# Mutating a nanobody against a Colwellia PqqD family protein

The target is a PqqD family protein from Colwellia, possibly a single domain of it: MNSFTNREQITIPQQFALRSWVSLEPGLEENEWVLIDNRSGAICTCNDSAGVLLVALQNGTTCDQLADALTSRFDVSVIEARQDALLFIQQLSGTGFVYENF

The starting binder is a nanobody, numbered sequentially along its chain: QVQLQESGGGLVQAGGSLRLSCAASGSTFSNQYYGWYRQAPGKQRELLASIINLGFIYYADSVKDRFTISRDNAKNTVYLQINSLKPEDTAVYYCNSAYVDDDGILDDYWGQGTQVTVSS

Modelled complex:
Amino acid sequence: MNSFTNREQITIPQQFALRSWVSLEPGLEENEWVLIDNRSGAICTCNDSAGVLLVALQNGTTCDQLADALTSRFDVSVIEARQDALLFIQQLSGTGFVYENF
Amino acid sequence: QVQLQESGGGLVQAGGSLRLSCAASGSTFSNQYYGWYRQAPGKQRELLASIINLGFIYYADSVKDRFTISRDNAKNTVYLQINSLKPEDTAVYYCNSAYVDDDGILDDYWGQGTQVTVSS
């Protein structure tokens, strides 16, 4: 069995936000959220649980603010909340939906 | 070190279904990110679906409603149910996992891939 490993030091941005041309809409199904990149046409769907992060991203947020929002909503430690938030943001940034300000 | 083993690929008729599995092992692999990607010959690898510890789920539009990601925390295994398969779904499907530590080091792990081939 041969798994590949990449290890890198990341710089954690001070702020994150949806790009100004990205719309956040409720999905057609209950418990879904849709991101629409109005320049590229890219679309993705996220589940309801991600909503707390997505709404915070509309107005711009920090990692600490996201972690606080998650710990107030879910029964998780601040460390777990911070890790989950960062991984989610990194994915959305990699797909072009999120702007990071360092 | 995290190790990922994909399984469940194969040859299937158009309209058919497969269930892909990704078994994870390793000391740093509890409660983290999993993603499913695919890569067809001559194309770039594309993200299809992901699931994060708190249950945040993402689907690319191209597979929404046909593919379902799920996780069995007790077995450290992630699944991708792939339904209503089309010839354009033919690709190698890869499992990915990621972890970020307190020092900001991102560990990113990939399996070897499992081939899915959809015949018309």
């Amino acid at each position: 069995m041969n798994s590949f490993t990449n290890r890198e030091q990341i710089t954690i941005p001070q702020q994150f936000a949806l790009r100004s041309w990205v719309s956040l809409e409720p999905g057609l199904e209950e418990n879904e959220w849709v991101l629409i990149d109005n320049r590229s046409g890219a679309i993705c769907t996220c589940n309801d649980s991600a909503g707390v992060l997505l709404v915070a991203l509309q107005n711009g947020t920090t990692c600490d603010q996201l972690a606080d929002a998650l710990t107030s909503r879910f029964d998780v430690s601040v460390i777990e909340a911070r890790q989950d938030a960062l991984l989610f943001i990194q994915q959305l940034s990699g797909t072009g939906f999120v702007y990071e300000n360092f | 070190q995290v190790q990922l083993q994909e399984s469940g690929g194969g040859l299937v008729q158009a309209g058919g279904s497969l269930r892909l599995s990704c078994a994870a092992s390793g000391s740093t692999f509890s409660n983290q990110y999993y993603g499913w990607y695919r890569q067809a010959p001559g194309k770039q690898r594309e993200l299809l679906a992901s699931i994060i510890n708190l249950g945040f789920i993402y689907y690319a539009d191209s597979v929404k409603d046909r593919f379902t990601i799920s996780r069995d925390n007790a077995k450290n295994t992630v699944y991708l149910q792939i339904n209503s398969l089309k010839p354009e779904d033919t690709a190698v499907y890869y499992c990915n996992s990621a972890y970020v530590d307190d020092d900001g080091i991102l560990d990113d792990y990939w399996g070897q891939g499992t081939q899915v081939t959809v015949s018309s």

All structures and effects described here come from computation, and none from experiment.

Round 1. S50G removes a CDR2 hydroxyl that hydrogen-bonds to Q91, in a helix of the target. The variant is predicted to bind worse than the starting design, which remains the current lead. Glycine makes no steady target contact, and although binder Y37 picks up a hydrogen bond to Q91, binder L47 stops packing there. The serine's own bond is probably hard to replace.

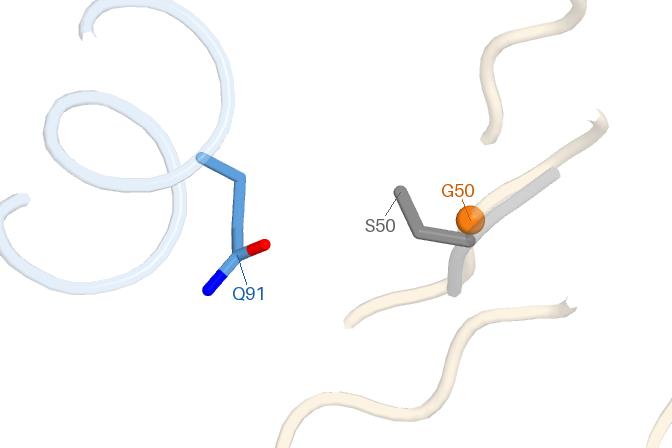
S50G beside target Q91, with the old side chain in gray, the new one in orange and the target's residues in blue. Each close-up shows one of several predicted models, with close polar atoms joined by dashes; only those that persist from model to model count as bonds in the text.

Round 2. N53I+Y109T changes a CDR2 asparagine that only grazes target D84 and a CDR3 tyrosine that packs on target T5. Predicted binding is much weaker. I53 packs on D84 and hydrogen-bonds to it through the backbone, while T109 scarcely reaches target F4 and T5. Losing the ring's packing is a plausible cost, but either mutation could be responsible.

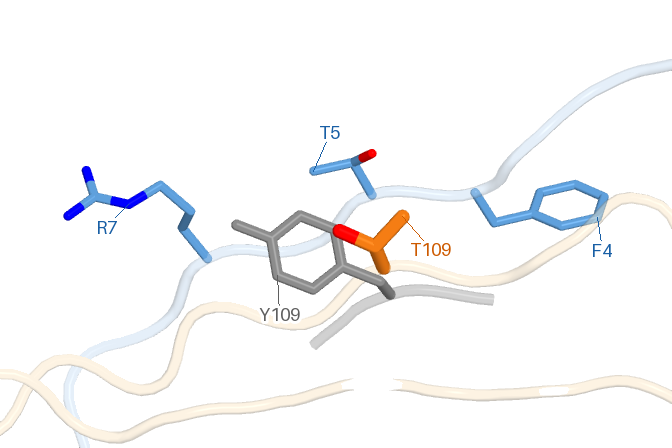
Y109T with target F4, T5 and R7.

Round 3. L54E alters a CDR2 leucine that packs on target L70, F74, V76 and D84, with a backbone hydrogen bond to the last. The calculation strongly disfavors it, and no reliable pose emerges. A carboxylate would likely be poorly accommodated among three hydrophobic side chains and next to another acid.

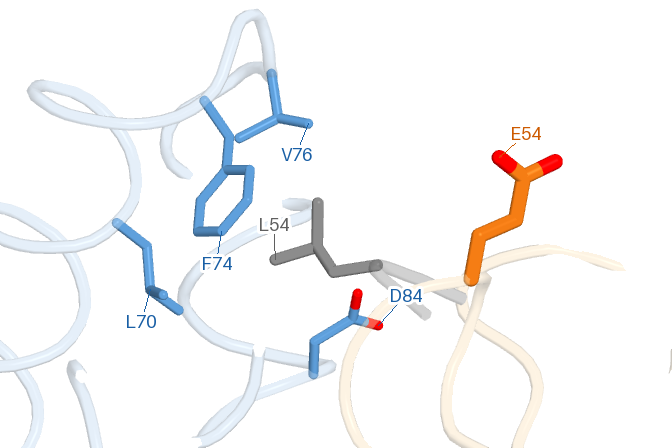
L54E laid onto the earlier design's pose, with target L70, F74, V76 and D84.

Round 4. L54I exchanges the same leucine, with the same four partners, for its isomer. The variant is predicted to bind far more weakly. Isoleucine keeps target L70 and D84 but loses F74, V76 and the backbone hydrogen bond. Hydrophobicity alone is evidently insufficient; branching close to the backbone may give the wrong shape for this site.

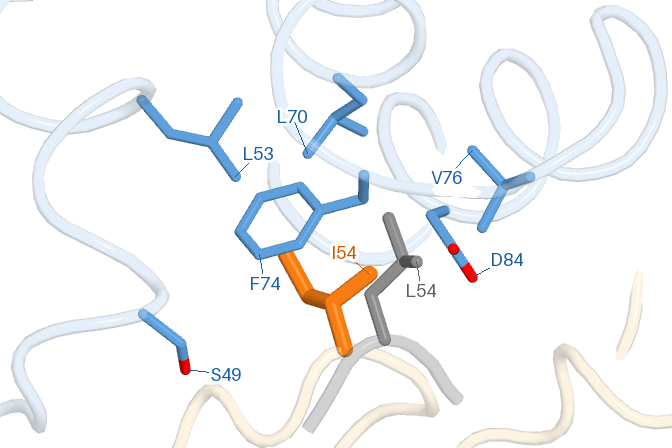
L54I with target S49, L53, L70, F74, V76 and D84.

Round 5. D107Y replaces a CDR3 aspartate that packs on, and forms a salt bridge with, R7 in the target's N-terminal loop. This design is predicted to bind better and becomes the current lead. Tyrosine gives up the salt bridge but still packs on R7, and in CDR2 both L54 and F56 gain hydrophobic contacts while L54 loses target V76. An aromatic face may suit the arginine better than an exposed ion pair does.

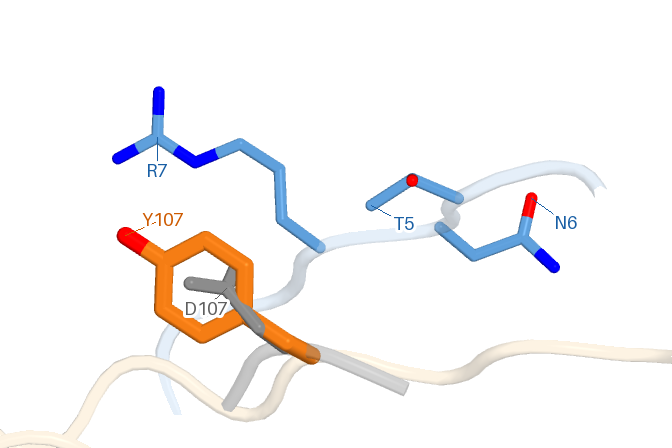
D107Y with target T5, N6 and R7.

Round 6. I52A+Y107H shortens a CDR2 side chain that packs on target F88 and swaps the ring lying against target R7. Predicted binding is essentially unchanged, so the current lead stays. The pose shifts: A52 barely reaches target D84, binder Y33 now packs on target L87 and F88, and H107 both packs on R7 and hydrogen-bonds to it. Both positions may be tolerant, or a gain may offset a loss.

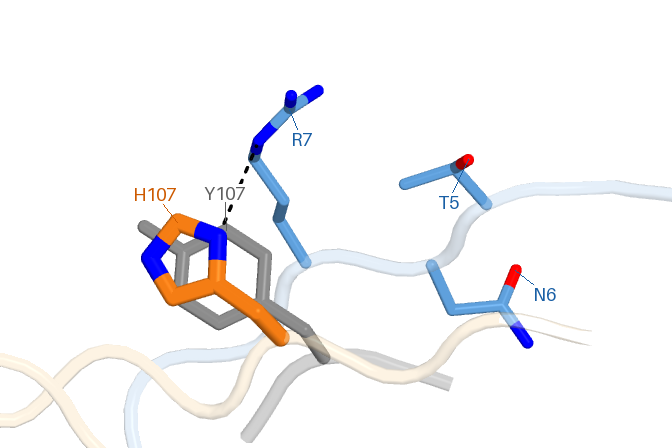
Y107H with target T5, N6 and R7.

Round 7. I105V+Y109W modifies two CDR3 residues that pack on target R7 and T5, respectively. The pair is inferior by the score. Both contacts survive, and W109 adds a hydrogen bond to T5, so the local changes do not explain the result. Farther off, binder L54 and F56 lose some of their packing, which may contribute.

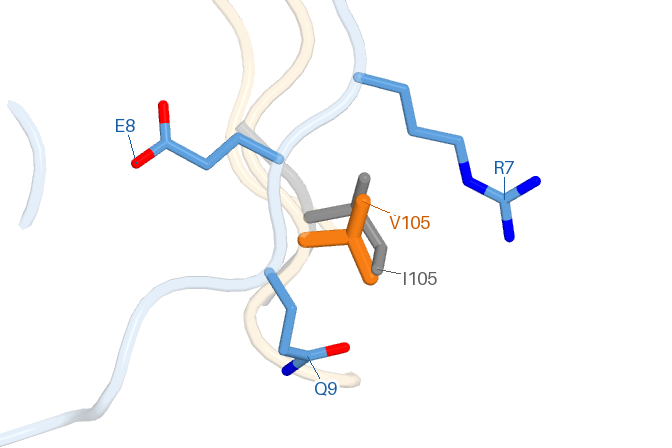
I105V with target R7, E8 and Q9.

Round 8. L54I is now made in the current lead, where the leucine packs on target L70, D84 and F88. It is predicted to bind far worse. Isoleucine retains L70 and D84 but not F88, and binder Y58 and Y59 lose packing on target A42 and I43. The same result in two backgrounds supports a preference for leucine's shape.

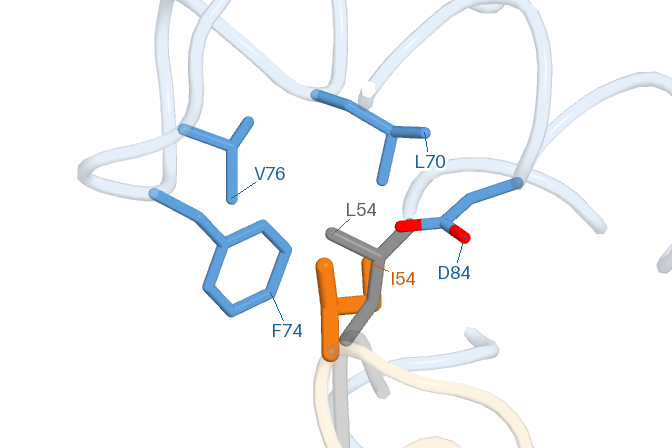
L54I with target L70, F74, V76 and D84, the old binder laid onto the new pose.

Round 9. D108N neutralizes a CDR3 aspartate that packs on target N6 and shares a backbone-to-backbone hydrogen bond with it. The mutation is disfavored by the calculation. Asparagine keeps the backbone bond but loses the packing, and binder I52 and L54 both come off target F88. Why so similar a side chain should cause this is unclear.

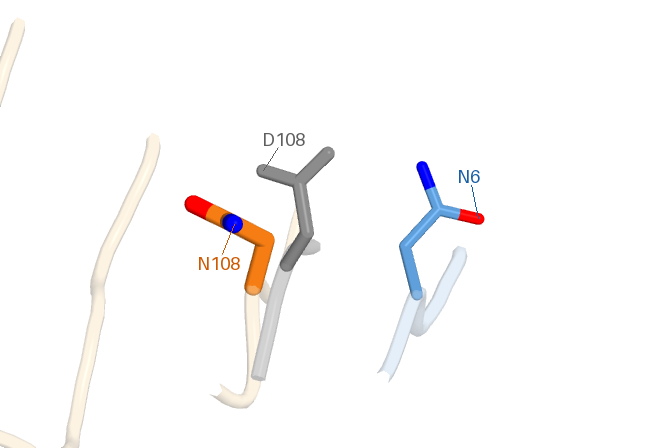
D108N with target N6.

Round 10. L54V+D103G shrinks the leucine resting on target L70, D84 and F88, and strips the side chain from a CDR3 residue whose backbone hydrogen-bonds to target Q9. Predicted binding is far weaker. G103 keeps its bond, while V54 packs on target L70, F74 and V76 and loses D84 and F88. Valine branches like isoleucine, making it the likelier cause, though the glycine cannot be excluded.

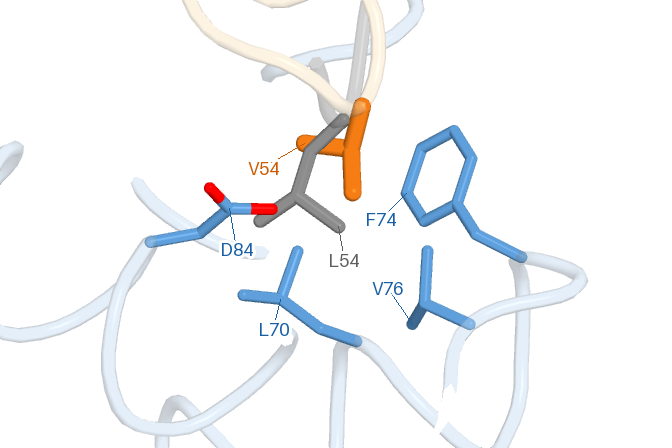
L54V with target L70, F74, V76 and D84, the old binder laid onto the new pose.

Round 11. Y99T replaces a CDR3 tyrosine that has only glancing contact with target L87. The variant is greatly inferior by the score. Threonine touches L87 just as lightly, so direct contact offers no explanation. Binder I57 loses its backbone pairing with target T45, and CDR2 loses packing, suggesting that the tyrosine helps position the binder indirectly.

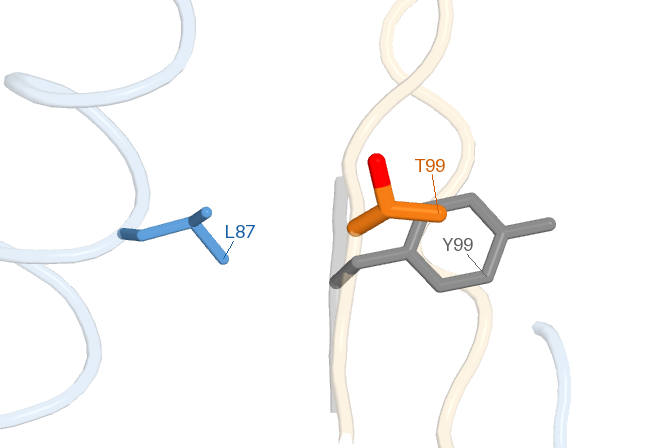
Y99T with target L87.

Round 12. Y58F+I105L removes the hydroxyl from a CDR2 ring that packs on target A42, T95 and F97, and reshapes the CDR3 side chain on target R7. This variant is predicted to bind more weakly. In a shifted pose, F58 lies on target C44, Q91 and T95, while L105 leaves R7 and only brushes E8 and Q9. Either change could have unsettled the fit.

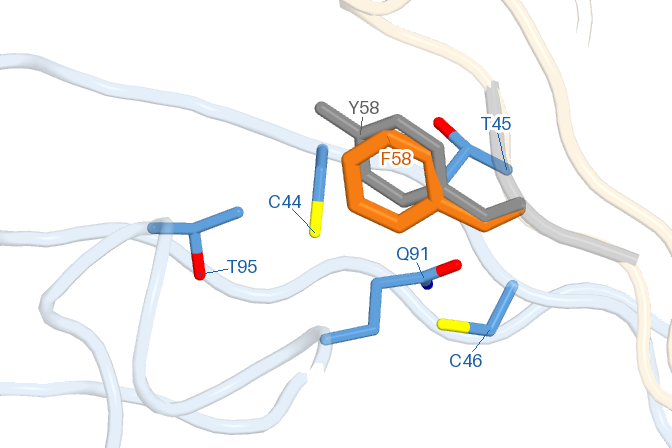
Y58F with target C44, T45, C46, Q91 and T95, the old binder laid onto the new pose.

Round 13. Y58M puts a flexible chain in place of that ring on target A42, T95 and F97. Predicted binding is weaker. Methionine packs instead on target C44, C46, Q91 and L92, and binder F56 loses contact with C46. Like phenylalanine, it gives up A42 and F97, so the full tyrosine may be what holds this side of CDR2 in place.

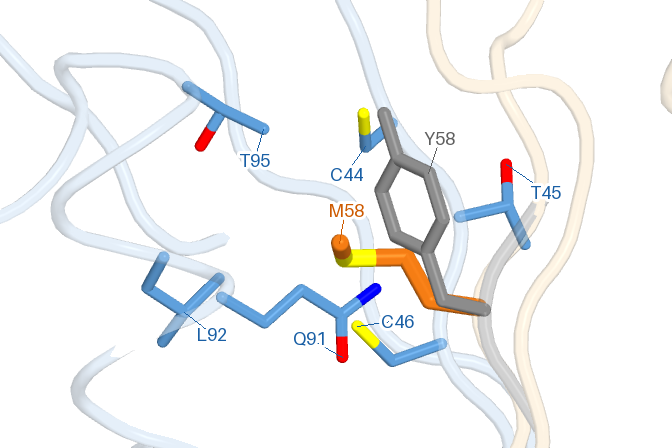
Y58M with target C44, T45, C46, Q91, L92 and T95, the old binder laid onto the new pose.

Round 14. I57R changes a CDR2 residue whose backbone pairs with that of T45, in a target strand. It is predicted to bind much worse, and the complex cannot be modelled with confidence. Arginine could in principle make the same backbone bond, but isoleucine favors an extended chain, and a long, charged replacement may disturb the pairing.

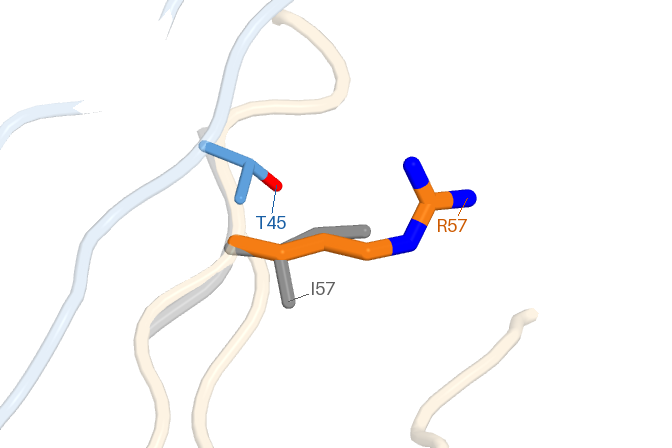
I57R laid onto the earlier design's pose, with target T45.

Round 15. L54K+D108E alters the leucine on target L70, D84 and F88 and lengthens the aspartate on target N6. The combination is strongly disfavored by the calculation. E108 keeps the backbone bond and adds another hydrogen bond to N6, whereas K54 packs only on target V76 and forms no salt bridge with D84. The lost leucine packing is the probable cost, although the two effects are not separated.

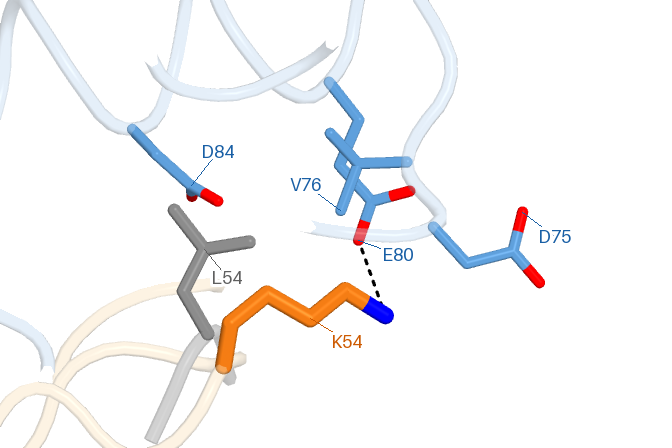
L54K with target D75, V76, E80 and D84, the old binder laid onto the new pose.

Round 16. F56T removes a CDR2 ring that packs on the target's C44, C46, A50, L54 and F88. The variant is predicted to bind much more weakly. Threonine keeps A50 and F88 and hydrogen-bonds to target S49, but loses the other three partners. Polar bonds at the rim apparently cannot make up for an underfilled hydrophobic pocket.

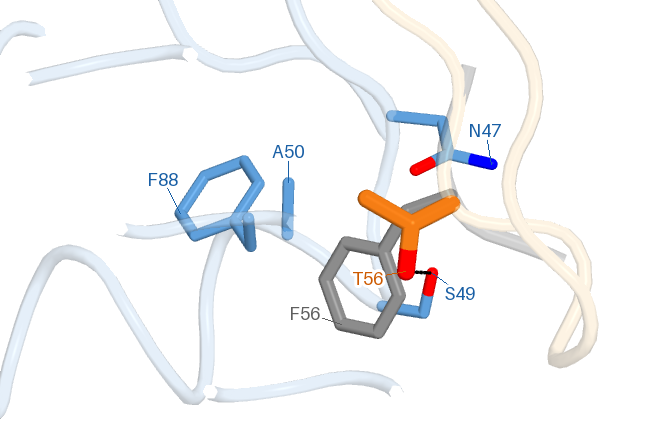
F56T with target N47, S49, A50 and F88, the old binder laid onto the new pose.

Round 17. S50Q lengthens the serine that hydrogen-bonds to target Q91. By the score, the result is far inferior. Glutamine hardly contacts Q91 despite its capacity for hydrogen bonding. Taken with the glycine variant, this suggests that the position needs a polar group held close to the backbone.

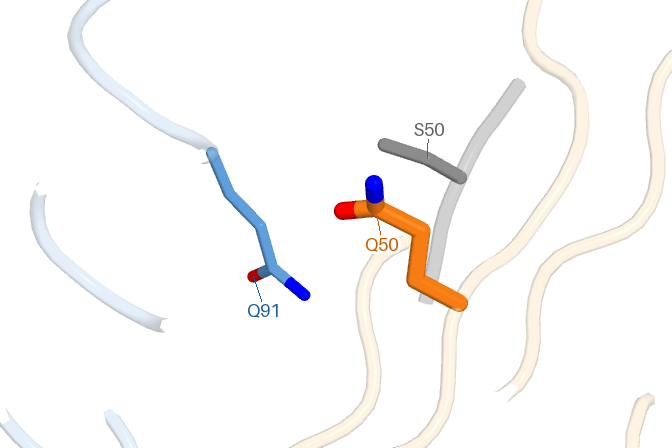
S50Q with target Q91.

Round 18. F56W+Y99F enlarges the ring among the target's C44, C46, A50, L54 and F88, and removes the hydroxyl from the tyrosine near target L87. Predicted binding is much weaker. F99 still only grazes L87, while W56, like threonine, retains just A50 and F88 of the five partners. Tryptophan may be too large for the pocket, but a cost from Y99F is also possible.

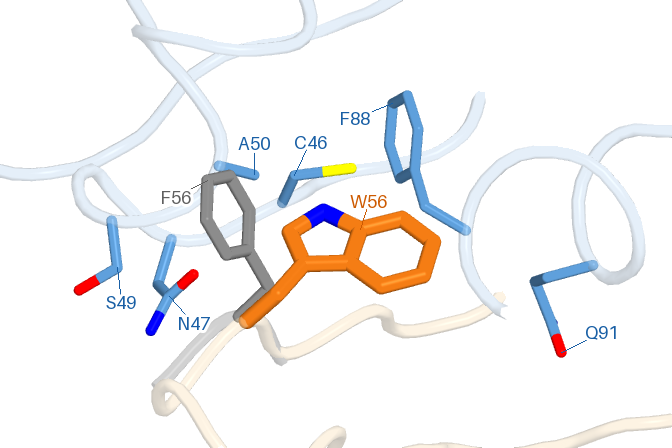
F56W with target C46, N47, S49, A50, F88 and Q91, the old binder laid onto the new pose.

Round 19. D102T+D108S replaces two CDR3 aspartates, one hydrogen-bonded to target Q83, the other packed on and backbone-paired with target N6. The design is predicted to bind more tightly and becomes the current lead. T102 has no steady target contact, while S108 pairs with the backbone of target E8 and packs on I10. Binder Y33, S50 and I52 gain contacts on target Q90, Q91 and L87, respectively, though binder L54 loses L70 and F88. CDR3 seems to sit better in this new register. Neutralizing position 108 alone did not help in round 9, and neither mutation can be credited separately.

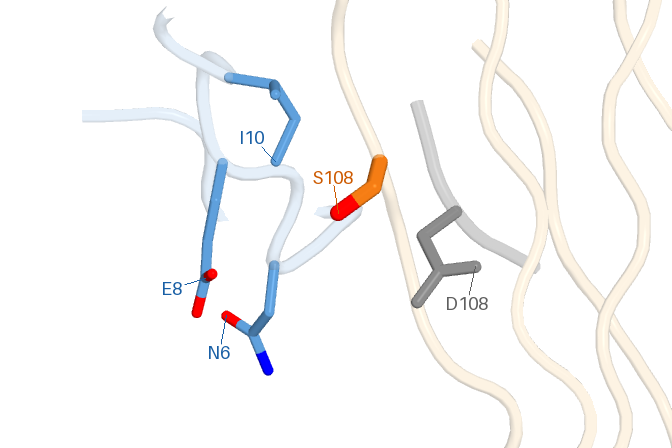
D108S with target N6, E8 and I10.

The best design overall carries D102T+D107Y+D108S. It has a confidently modelled interface and is predicted to bind far better than the starting nanobody.

Its sequence is: QVQLQESGGGLVQAGGSLRLSCAASGSTFSNQYYGWYRQAPGKQRELLASIINLGFIYYADSVKDRFTISRDNAKNTVYLQINSLKPEDTAVYYCNSAYVDTDGILYSYWGQGTQVTVSS

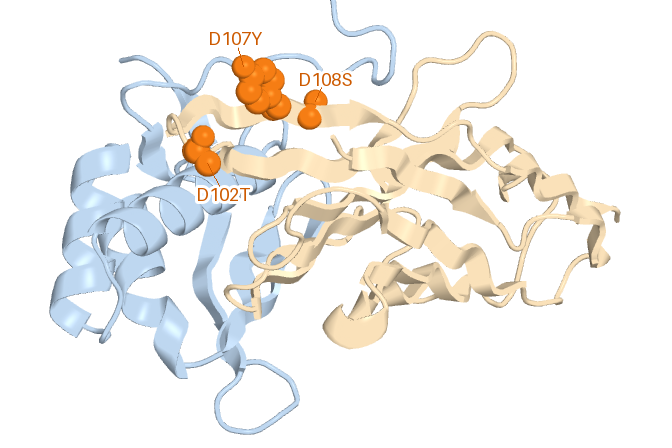
The whole final complex, with the target in pale blue, the binder in pale orange and the side chains that differ from the start as orange spheres.

Against this target, the predictions favor keeping the core of CDR2 intact. Binder F56 fills the hydrophobic pocket formed by the target's C44, C46, A50, L53, L54 and F88, and S50 offers a short hydroxyl to target Q91. Binder I57 and Y59 pair with the target strand at T45 and I43, with tyrosine preferred between them at 58. Leucine is favored at binder position 54 over every replacement tried, even though it finally packs only on target D84.

In CDR3, the predictions favor a ring at 107 against target R7 and the small, neutral pair T102 and S108. They also favor retaining Y99, which finally hydrogen-bonds to R7, while binder L106 and S108 pair with the target's backbone at I10 and E8. The changes to avoid, by these calculations, are charge or branching near the backbone at 54, arginine at 57, a smaller or probably a larger residue at 56, and removing or lengthening the side chain at 50.